Single-residue edits to a nanobody modeled against a Sphingomonas DUF2384 domain-containing protein

Target, the DUF2384 domain-containing protein from Sphingomonas (possibly one domain of it): MTAEQLDELISEMTRRHRTSVEQLTRMLATDEGSNVYELAAKVAGPGVRAADWLTTAQIGLGGAVPAVLALEADGRERVMTFLMQIDQGVFV

Starting nanobody binder, numbered sequentially along the chain: QVQLVESGGGLVQPGGRLRLSCAASGFTSNNVRMQWYRQSPGTERELVAAILLSLGLTDYGDSVKGRFTISRDNAKTTVYLEMNSLKPEDTATYYCSALKNQKDYWGRGTQVTVSS

The predicted pose of the binder on its target:
Amino acid sequence: MTAEQLDELISEMTRRHRTSVEQLTRMLATDEGSNVYELAAKVAGPGVRAADWLTTAQIGLGGAVPAVLALEADGRERVMTFLMQIDQGVFV
Amino acid sequence: QVQLVESGGGLVQPGGRLRLSCAASGFTSNNVRMQWYRQSPGTERELVAAILLSLGLTDYGDSVKGRFTISRDNAKTTVYLEMNSLKPEDTATYYCSALKNQKDYWGRGTQVTVSS
Repeated sequence: MTAEQLDELISEMTRRHRTSVEQLTRMLATDEGSNVYELAAKVAGPGVRAADWLTTAQIGLGGAVPAVLALEADGRERVMTFLMQIDQGVFV
Repeated sequence: QVQLVESGGGLVQPGGRLRLSCAASGFTSNNVRMQWYRQSPGTERELVAAILLSLGLTDYGDSVKGRFTISRDNAKTTVYLEMNSLKPEDTATYYCSALKNQKDYWGRGTQVTVSS
């Protein structure tokens, strides 16, 4: 790995981190955002684990990023329903 | 009514420092992302810094990282932008902005001029 390759990798990781921070903070800047976070924390674990789950595309949500999907009421309902199914241990 | 009132702008020499304040009122909870944007004539607005009032989580634009610091007071109704090592390219109108429930709120702006 060259020094130029390492610099580019670090730059990309920094951009991805900023994107995740932005997605999470936009969701938390809603009246319902803390409720979504708390259920994600219950299912995936608190802190970084919940933040990671919320900012990672989820196959169970059609490839959507939960924090982005949760910005609107319909998408937020999909995220909450998915999390409640996982939390309740529904085996369908 | 949501109101955002900026203050603290002015004229400063290169290498100087300045502190901007944004007093926010009319929010019923601290689930608010407060932001500083800036704009020079002939350019697009650019994000300078942001803070989520509830958790104190911050973000910065690349051009100001390491020189500017966004913070909040203990009451979480006022945000600050500490600007250090100011350069002529920091000259702009600085706007306080808030994002809540997908709605943007804007202040009137305050001028910062960095010149000898």

All structures and outcomes described here were computed predictions for the binding interface, and none was measured.

(1) When Gln102 to Tyr was modeled in CDR3 of the binder, the complex was destabilized relative to the starting design. Gln102 had rested against target Leu71. The tyrosine kept that contact, hydrogen-bonded to the Leu71 backbone and reached target Thr30. Elsewhere, binder Ser29 and Asn31 gained hydrogen bonds to target Asp31 and binder Leu55 met target Tyr37, but binder Asn101 lost its bond to the Asp31 side chain. That loss may have outweighed the gains. The starting design remained the current lead.

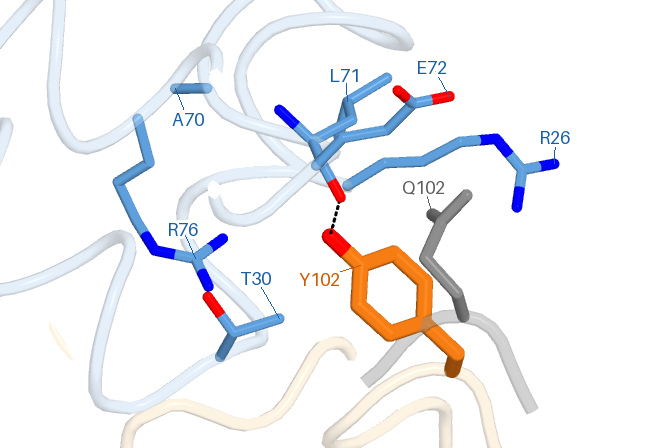
Gln102 to Tyr near target Thr30, Leu71 and Glu72, with the old side chain in gray, the new one in orange and target residues in blue. These views use one predicted model apiece and draw its polar contacts as dashes; only those that persist from model to model count as bonds in the text.

(2) The predicted verdict on Asn31 to Ile, in CDR1 of the binder, was much weaker binding. Asn31 had only grazed the target stretch from Leu28 to Asp31, yet the isoleucine variant could not be docked reliably. A branched hydrocarbon may have been a poor neighbor for the target's Asp31 carboxylate, although no dependable structure was available to show this. The edit was dropped.

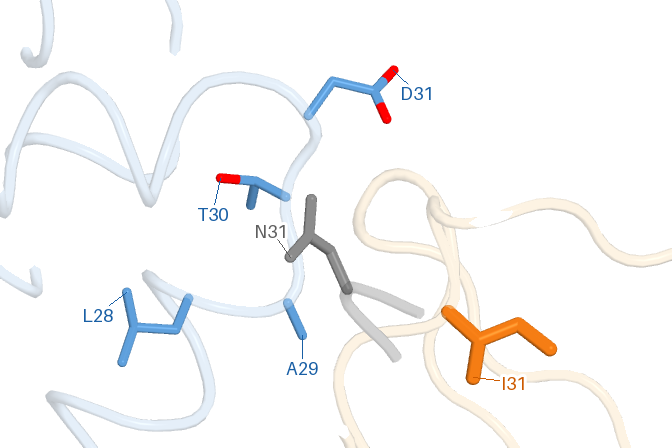
Asn31 to Ile, with the variant overlaid on the earlier design's pose beside target Leu28, Ala29, Thr30 and Asp31.

(3) The computed outcome of Lys100 to His, in CDR3 of the binder, was improved engagement of the target. Lys100 had formed a salt bridge with target Asp31, and the histidine made a hydrogen bond in its place. Binder Ser29 and Asn31 also gained hydrogen bonds to Asp31, and Asn31 settled against target Thr30. The shorter side chain may have let several polar groups share the carboxylate, this time without displacing binder Asn101. This variant became the current lead.

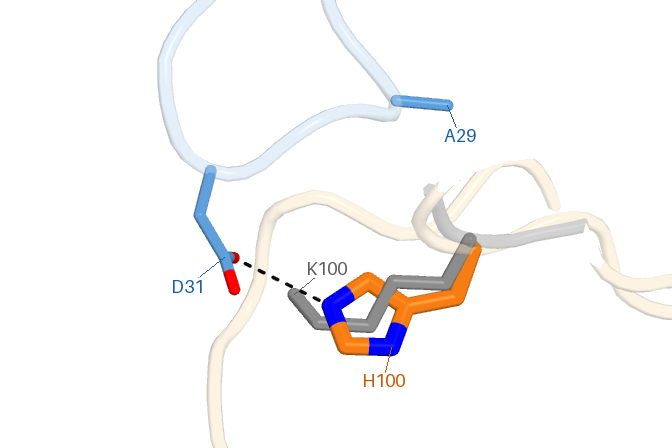
Lys100 to His beside target Ala29 and Asp31.

(4) The models indicated that Asn31 to Asp would severely compromise binding by the current lead. Binder Asn31 now lay against target Thr30 and Asp31 and hydrogen-bonded to the latter. With aspartate, no trustworthy arrangement of the complex emerged. The edit preserved size but replaced a hydrogen-bond donor with a negative charge beside the target's own, so repulsion was a likely cause. Asn31 was retained.

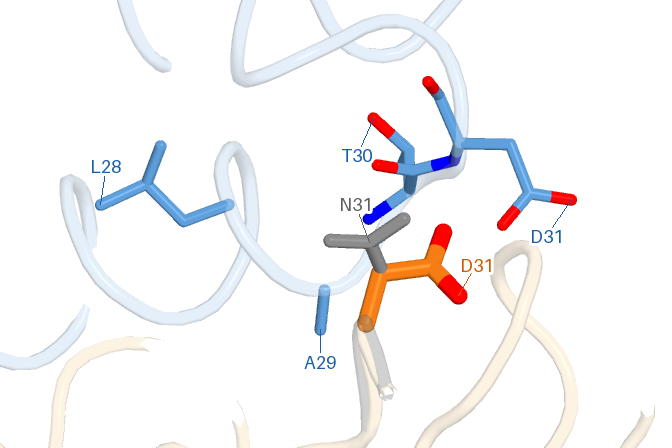
Asn31 to Asp, with the variant overlaid on the earlier design's pose beside target residues Leu28 to Asp31.

(5) Modeling Leu57 to Phe in CDR2 of the binder gave a more stable complex. Leu57 had contacted target Thr25, whereas the phenylalanine covered both Thr25 and Val21, one helical turn apart. The broader ring probably buried more of this helix face, enough to offset a new approach of binder Arg33 to the like-charged target Arg26. The variant, carrying His100 and Phe57, became the current lead.

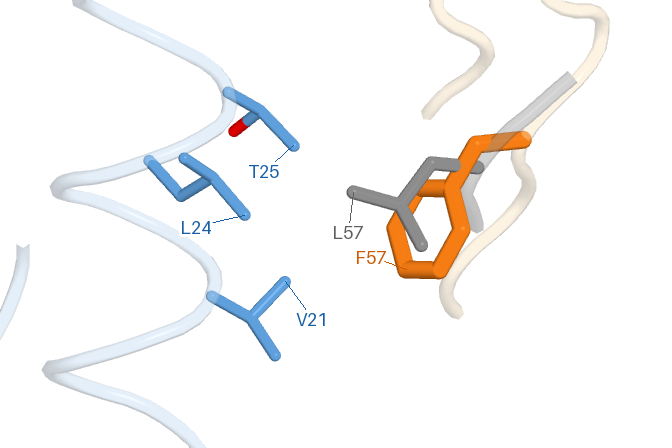
Leu57 to Phe beside target Val21, Leu24 and Thr25.

(6) For Ser29 to Ile in CDR1 of the binder, the prediction was that binding worsened sharply. The serine had hydrogen-bonded to target Asp31, but the isoleucine made no lasting contact with the target. Nearby binder Asn31 also lost its bond to Asp31, while gaining contact with target Ala29. Removing the hydroxyl thus appeared to disturb the wider polar cluster around the carboxylate. The current lead was unchanged.

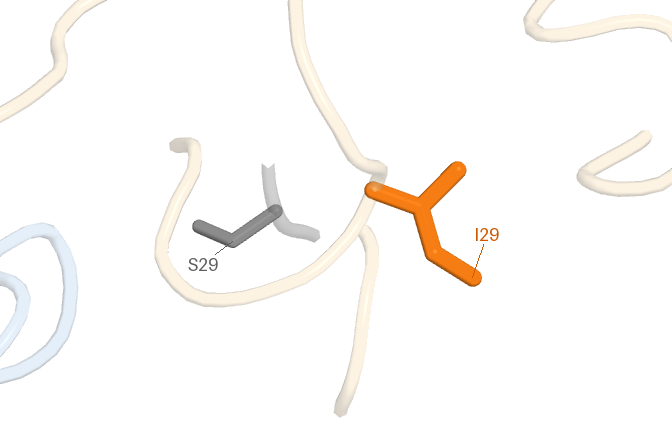
Ser29 to Ile, with the earlier binder overlaid on the new pose and no target residue near enough to be drawn.

(7) Ser29 to Val in the binder produced a large loss in computed engagement. The valine did not stay in touch with the target, and the bonds from binder positions 29 and 31 to target Asp31 both disappeared. Binder Arg33 lost its salt bridge with target Glu22 and leaned on Thr25, while binder Leu99 left target Ala29. Since valine is smaller than isoleucine, bulk alone seemed a less likely cause than the missing hydroxyl. Ser29 was kept.

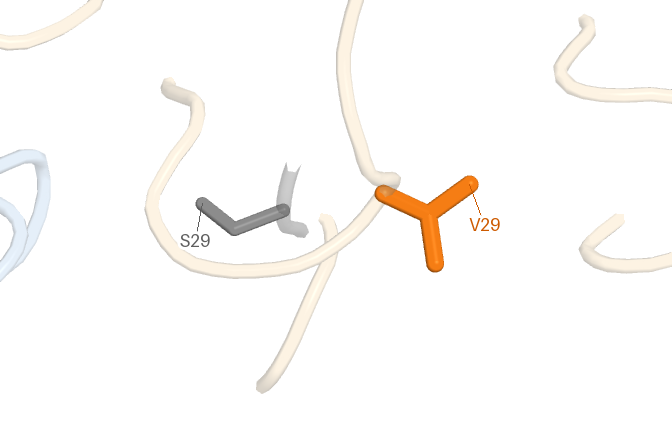
Ser29 to Val, with the earlier binder overlaid on the new pose and no target residue within drawing range.

(8) Asn101 to Arg, in CDR3 of the binder, would be expected to impair binding greatly. Asn101 had made a main-chain hydrogen bond with target Ala29 and had bonded to both the backbone and side chain of target Asp31. The arginine variant yielded no credible binding geometry. Although a positive charge might seem suited to this acidic loop, the long side chain probably could not reproduce the close fit of the short amide. The edit was not adopted.

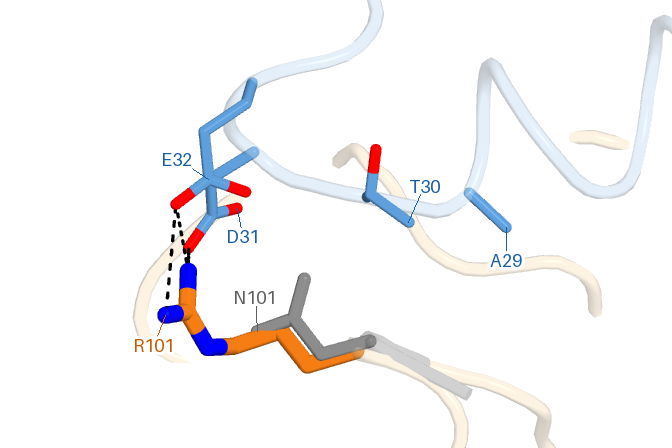
Asn101 to Arg beside target Ala29, Thr30, Asp31 and Glu32.

(9) When Asn31 to Thr was modeled in the binder, the complex lost stability. Like the asparagine, the threonine touched target Thr30 and Asp31 and hydrogen-bonded to Asp31. It also reached target Ala29, which binder Leu99 no longer contacted. The setback was milder than with isoleucine or aspartate, consistent with a need for a neutral donor here, and the branched shape may have accounted for the remaining cost. The current lead stood.

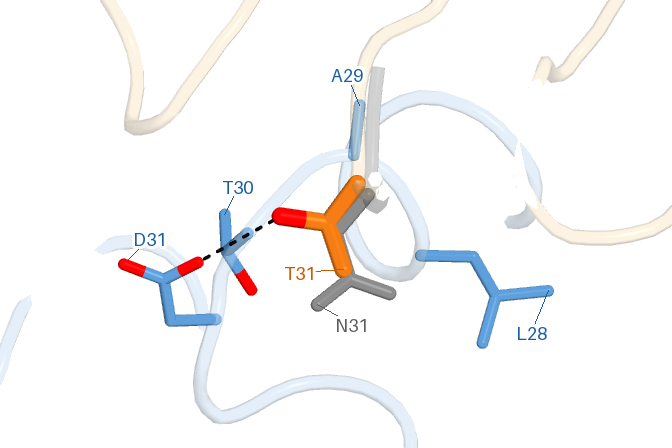
Asn31 to Thr beside target Leu28, Ala29, Thr30 and Asp31.

(10) The modeled verdict on Gln102 to Ala in the binder was poorer binding. Where the glutamine had lain against target Leu71, the alanine only brushed Thr30, Leu71 and Glu72. Binder Leu99 lost target Ala29 as binder Asn31 gained it. Binder Arg33 and Lys65 moved away from the like-charged target Arg26 and Arg18, respectively, but this relief evidently did not compensate. Together with the tyrosine result, this suggested that a medium-length side chain suited the position, and Gln102 stayed.

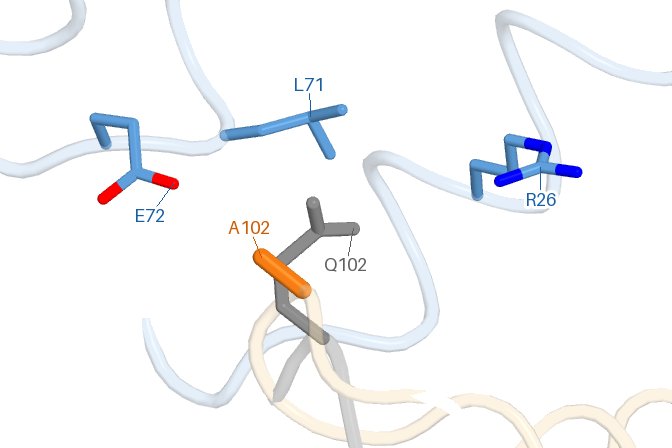
Gln102 to Ala near target Arg26, Leu71 and Glu72.

(11) The predicted effect of Leu52 to Thr, in CDR2 of the binder, was reduced engagement. Leu52 had covered target Leu28 and Ala29, whereas the threonine touched Thr25 and Leu28, and binder Phe57 lost target Val21. In return, binder Leu55 reached target Leu28 and Tyr37, and target Arg18 gained a salt bridge with binder Asp59 and was freed from binder Lys65. The smaller, more polar residue probably fitted the nonpolar patch too poorly for these gains to prevail. Leu52 was retained.

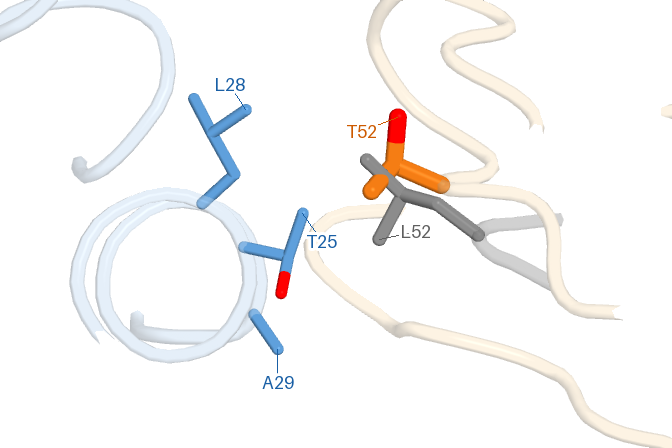
Leu52 to Thr beside target Thr25, Leu28 and Ala29.

(12) If Arg33 to Trp were made in CDR1 of the binder, binding would probably be far weaker. Arg33 had formed a salt bridge with target Glu22 and a hydrogen bond with Thr25, despite lying near Arg26. The tryptophan lay against Thr25 and bonded to its backbone, but the salt bridge was gone and the binder shifted on the target. Binder Ser29 and Asn31 lost their bonds to target Asp31, and Asn31 turned to target Ala29, Ser34 and the Thr30 backbone. The bulky, uncharged ring thus seemed to disrupt both acidic anchor points. The edit was discarded.

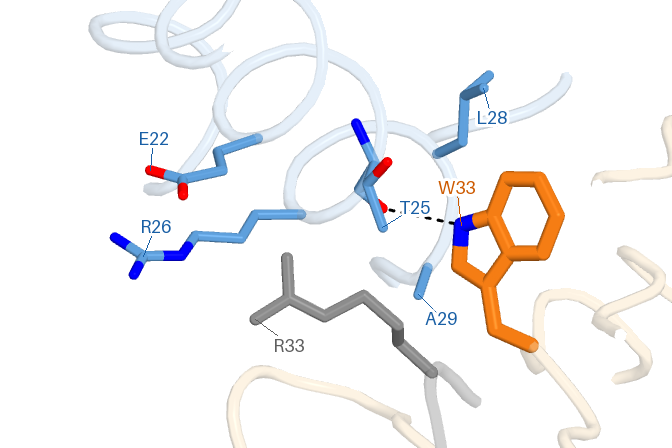
Arg33 to Trp beside target Glu22, Thr25, Arg26, Leu28 and Ala29.

(13) With Leu99 to Trp in CDR3 of the binder, the modeled complex was destabilized. Leu99 had sat against target Arg26 and Ala29. The tryptophan kept Arg26, bonded to its backbone and reached target Leu71, but gave up Ala29. Binder Gln102 gained contact with target Glu72, while binder Asn31 fitted less closely against target Asp31 and binder Arg33 lost its salt bridge with target Glu22. The larger ring may have bought its new contacts at the expense of that charge pair. The current lead was kept.

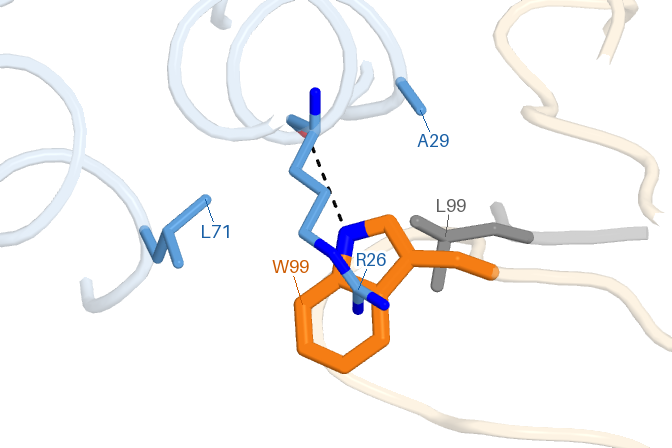
Leu99 to Trp beside target Arg26, Ala29 and Leu71.

(14) Binding was predicted to worsen with Leu52 to Met in the binder. The methionine preserved the leucine's contacts with target Leu28 and Ala29 and added Thr25. However, binder Arg33 lost its hydrogen bond to Thr25 as it drew away from target Arg26, and binder Leu99 lost Ala29. As threonine had also fallen short, the position appeared to depend on leucine's particular shape as well as its nonpolar character. The edit was not carried forward.

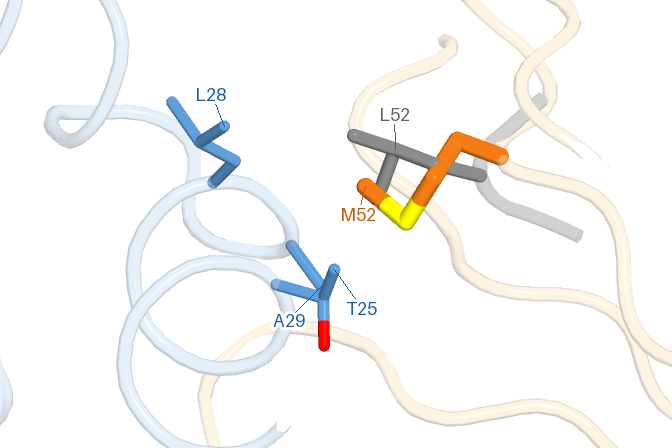
Leu52 to Met beside target Thr25, Leu28 and Ala29.

(15) The outcome of Ser29 to Tyr in the binder was a loss of computed engagement. The serine's bond to target Asp31 vanished, the tyrosine found no stable partner, and binder Leu99 left target Ala29. Binder Asn31 sat less snugly against Asp31 but kept its hydrogen bond there and gained one to the target Thr30 backbone. This may explain why the loss was smaller than with isoleucine or valine. A hydroxyl apparently helped only at serine's short reach, and Ser29 remained.

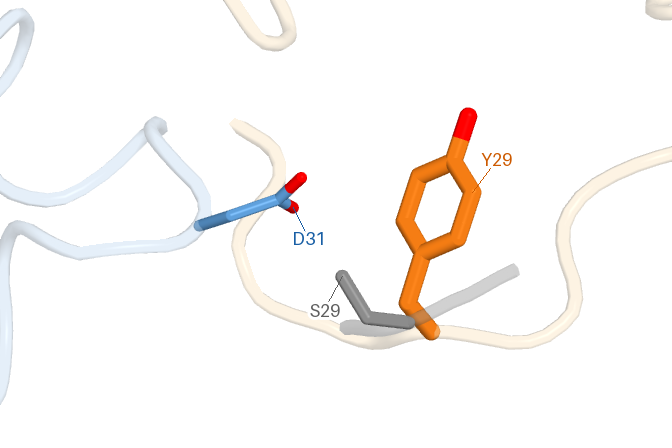
Ser29 to Tyr near target Asp31.

(16) Val32 to Pro, in CDR1 of the binder, would be expected to damage binding severely. Val32 had made only glancing contact with target Ala29, but the proline variant could not be placed on the target with confidence. Proline restricts the backbone and removes its amide hydrogen, so it may have distorted the segment that presents binder Asn31 and Arg33. The current lead was unchanged.

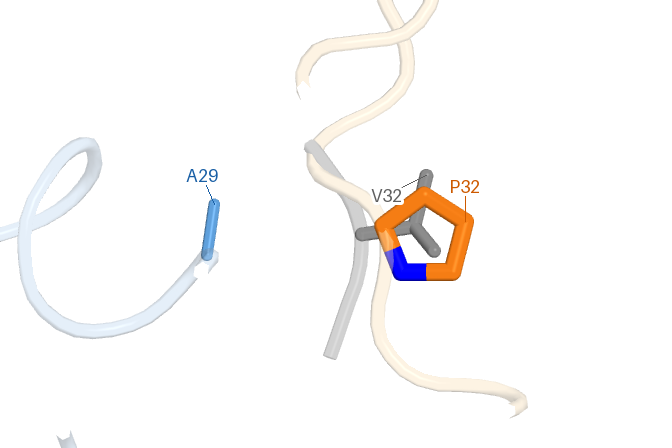
Val32 to Pro, with the variant overlaid on the earlier design's pose beside target Ala29.

(17) Modeling Leu99 to Asn in the binder gave a less stable complex. The asparagine kept the leucine's contact with target Arg26 but not with Ala29. Binder Asp104 gained a salt bridge with Arg26, and binder Lys65 moved clear of target Arg18, yet binder Arg33 again lost its salt bridge with target Glu22. Because a small polar residue and a large aromatic one had the same effect on Arg33, leucine's fit may have helped hold that pairing in place. Leu99 was retained.

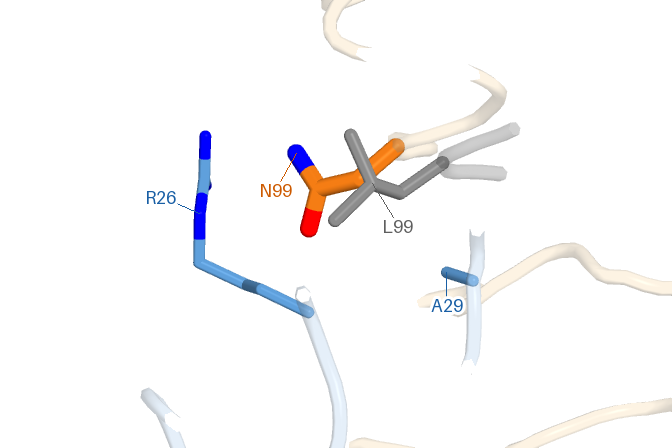
Leu99 to Asn beside target Arg26 and Ala29.

(18) The computed verdict on Leu99 to Phe in the binder was weaker binding. The ring preserved the contacts with target Arg26 and Ala29 and added Leu71, while binder Gln102 reached target Glu72. As with tryptophan, however, binder Asn31 loosened against target Asp31 and binder Arg33 lost its salt bridge with target Glu22. That broken pair was common to every replacement of Leu99, and plausibly mattered more than the added nonpolar contact. The edit was dropped.

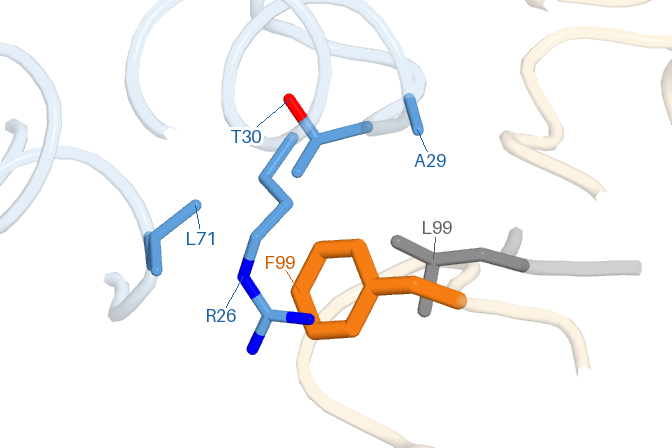
Leu99 to Phe beside target Arg26, Ala29, Thr30 and Leu71.

The best design overall was variant 5, combining Lys100 to His with Leu57 to Phe. It was predicted to bind far better than the starting design, although its interface was modeled with only moderate confidence.

Final binder sequence: QVQLVESGGGLVQPGGRLRLSCAASGFTSNNVRMQWYRQSPGTERELVAAILLSLGFTDYGDSVKGRFTISRDNAKTTVYLEMNSLKPEDTATYYCSALHNQKDYWGRGTQVTVSS

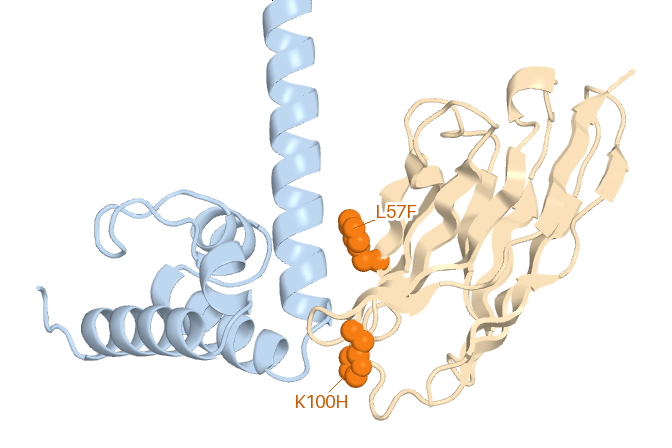
The whole final complex, with the target in pale blue, the binder in pale orange and the side chains that differ from the start as orange spheres.

At the target loop containing Thr30 and Asp31, the predictions favored compact, neutral hydrogen-bonding side chains on the binder: Ser29, Asn31 and Asn101, with histidine preferred to lysine at position 100. Along the adjoining target helix, they favored binder Arg33 to pair with Glu22, Phe57 to cover Val21 and Thr25, Leu52 against Leu28 and Ala29, and Leu99 against Arg26 and Ala29. Binder Gln102 suited target Leu71 better than a larger or smaller residue. Binder Asp59 against target Val21, and the salt bridge from binder Asp62 to target Arg18, also formed part of the interface, but neither position was varied.

The predictions disfavored branched hydrophobic residues at binder positions 29 and 31, a negative charge at 31, proline at 32, tryptophan at 33 and arginine at 101. Added contacts did not help when they came at the cost of the hydrogen bonds around target Asp31 or the salt bridge to target Glu22.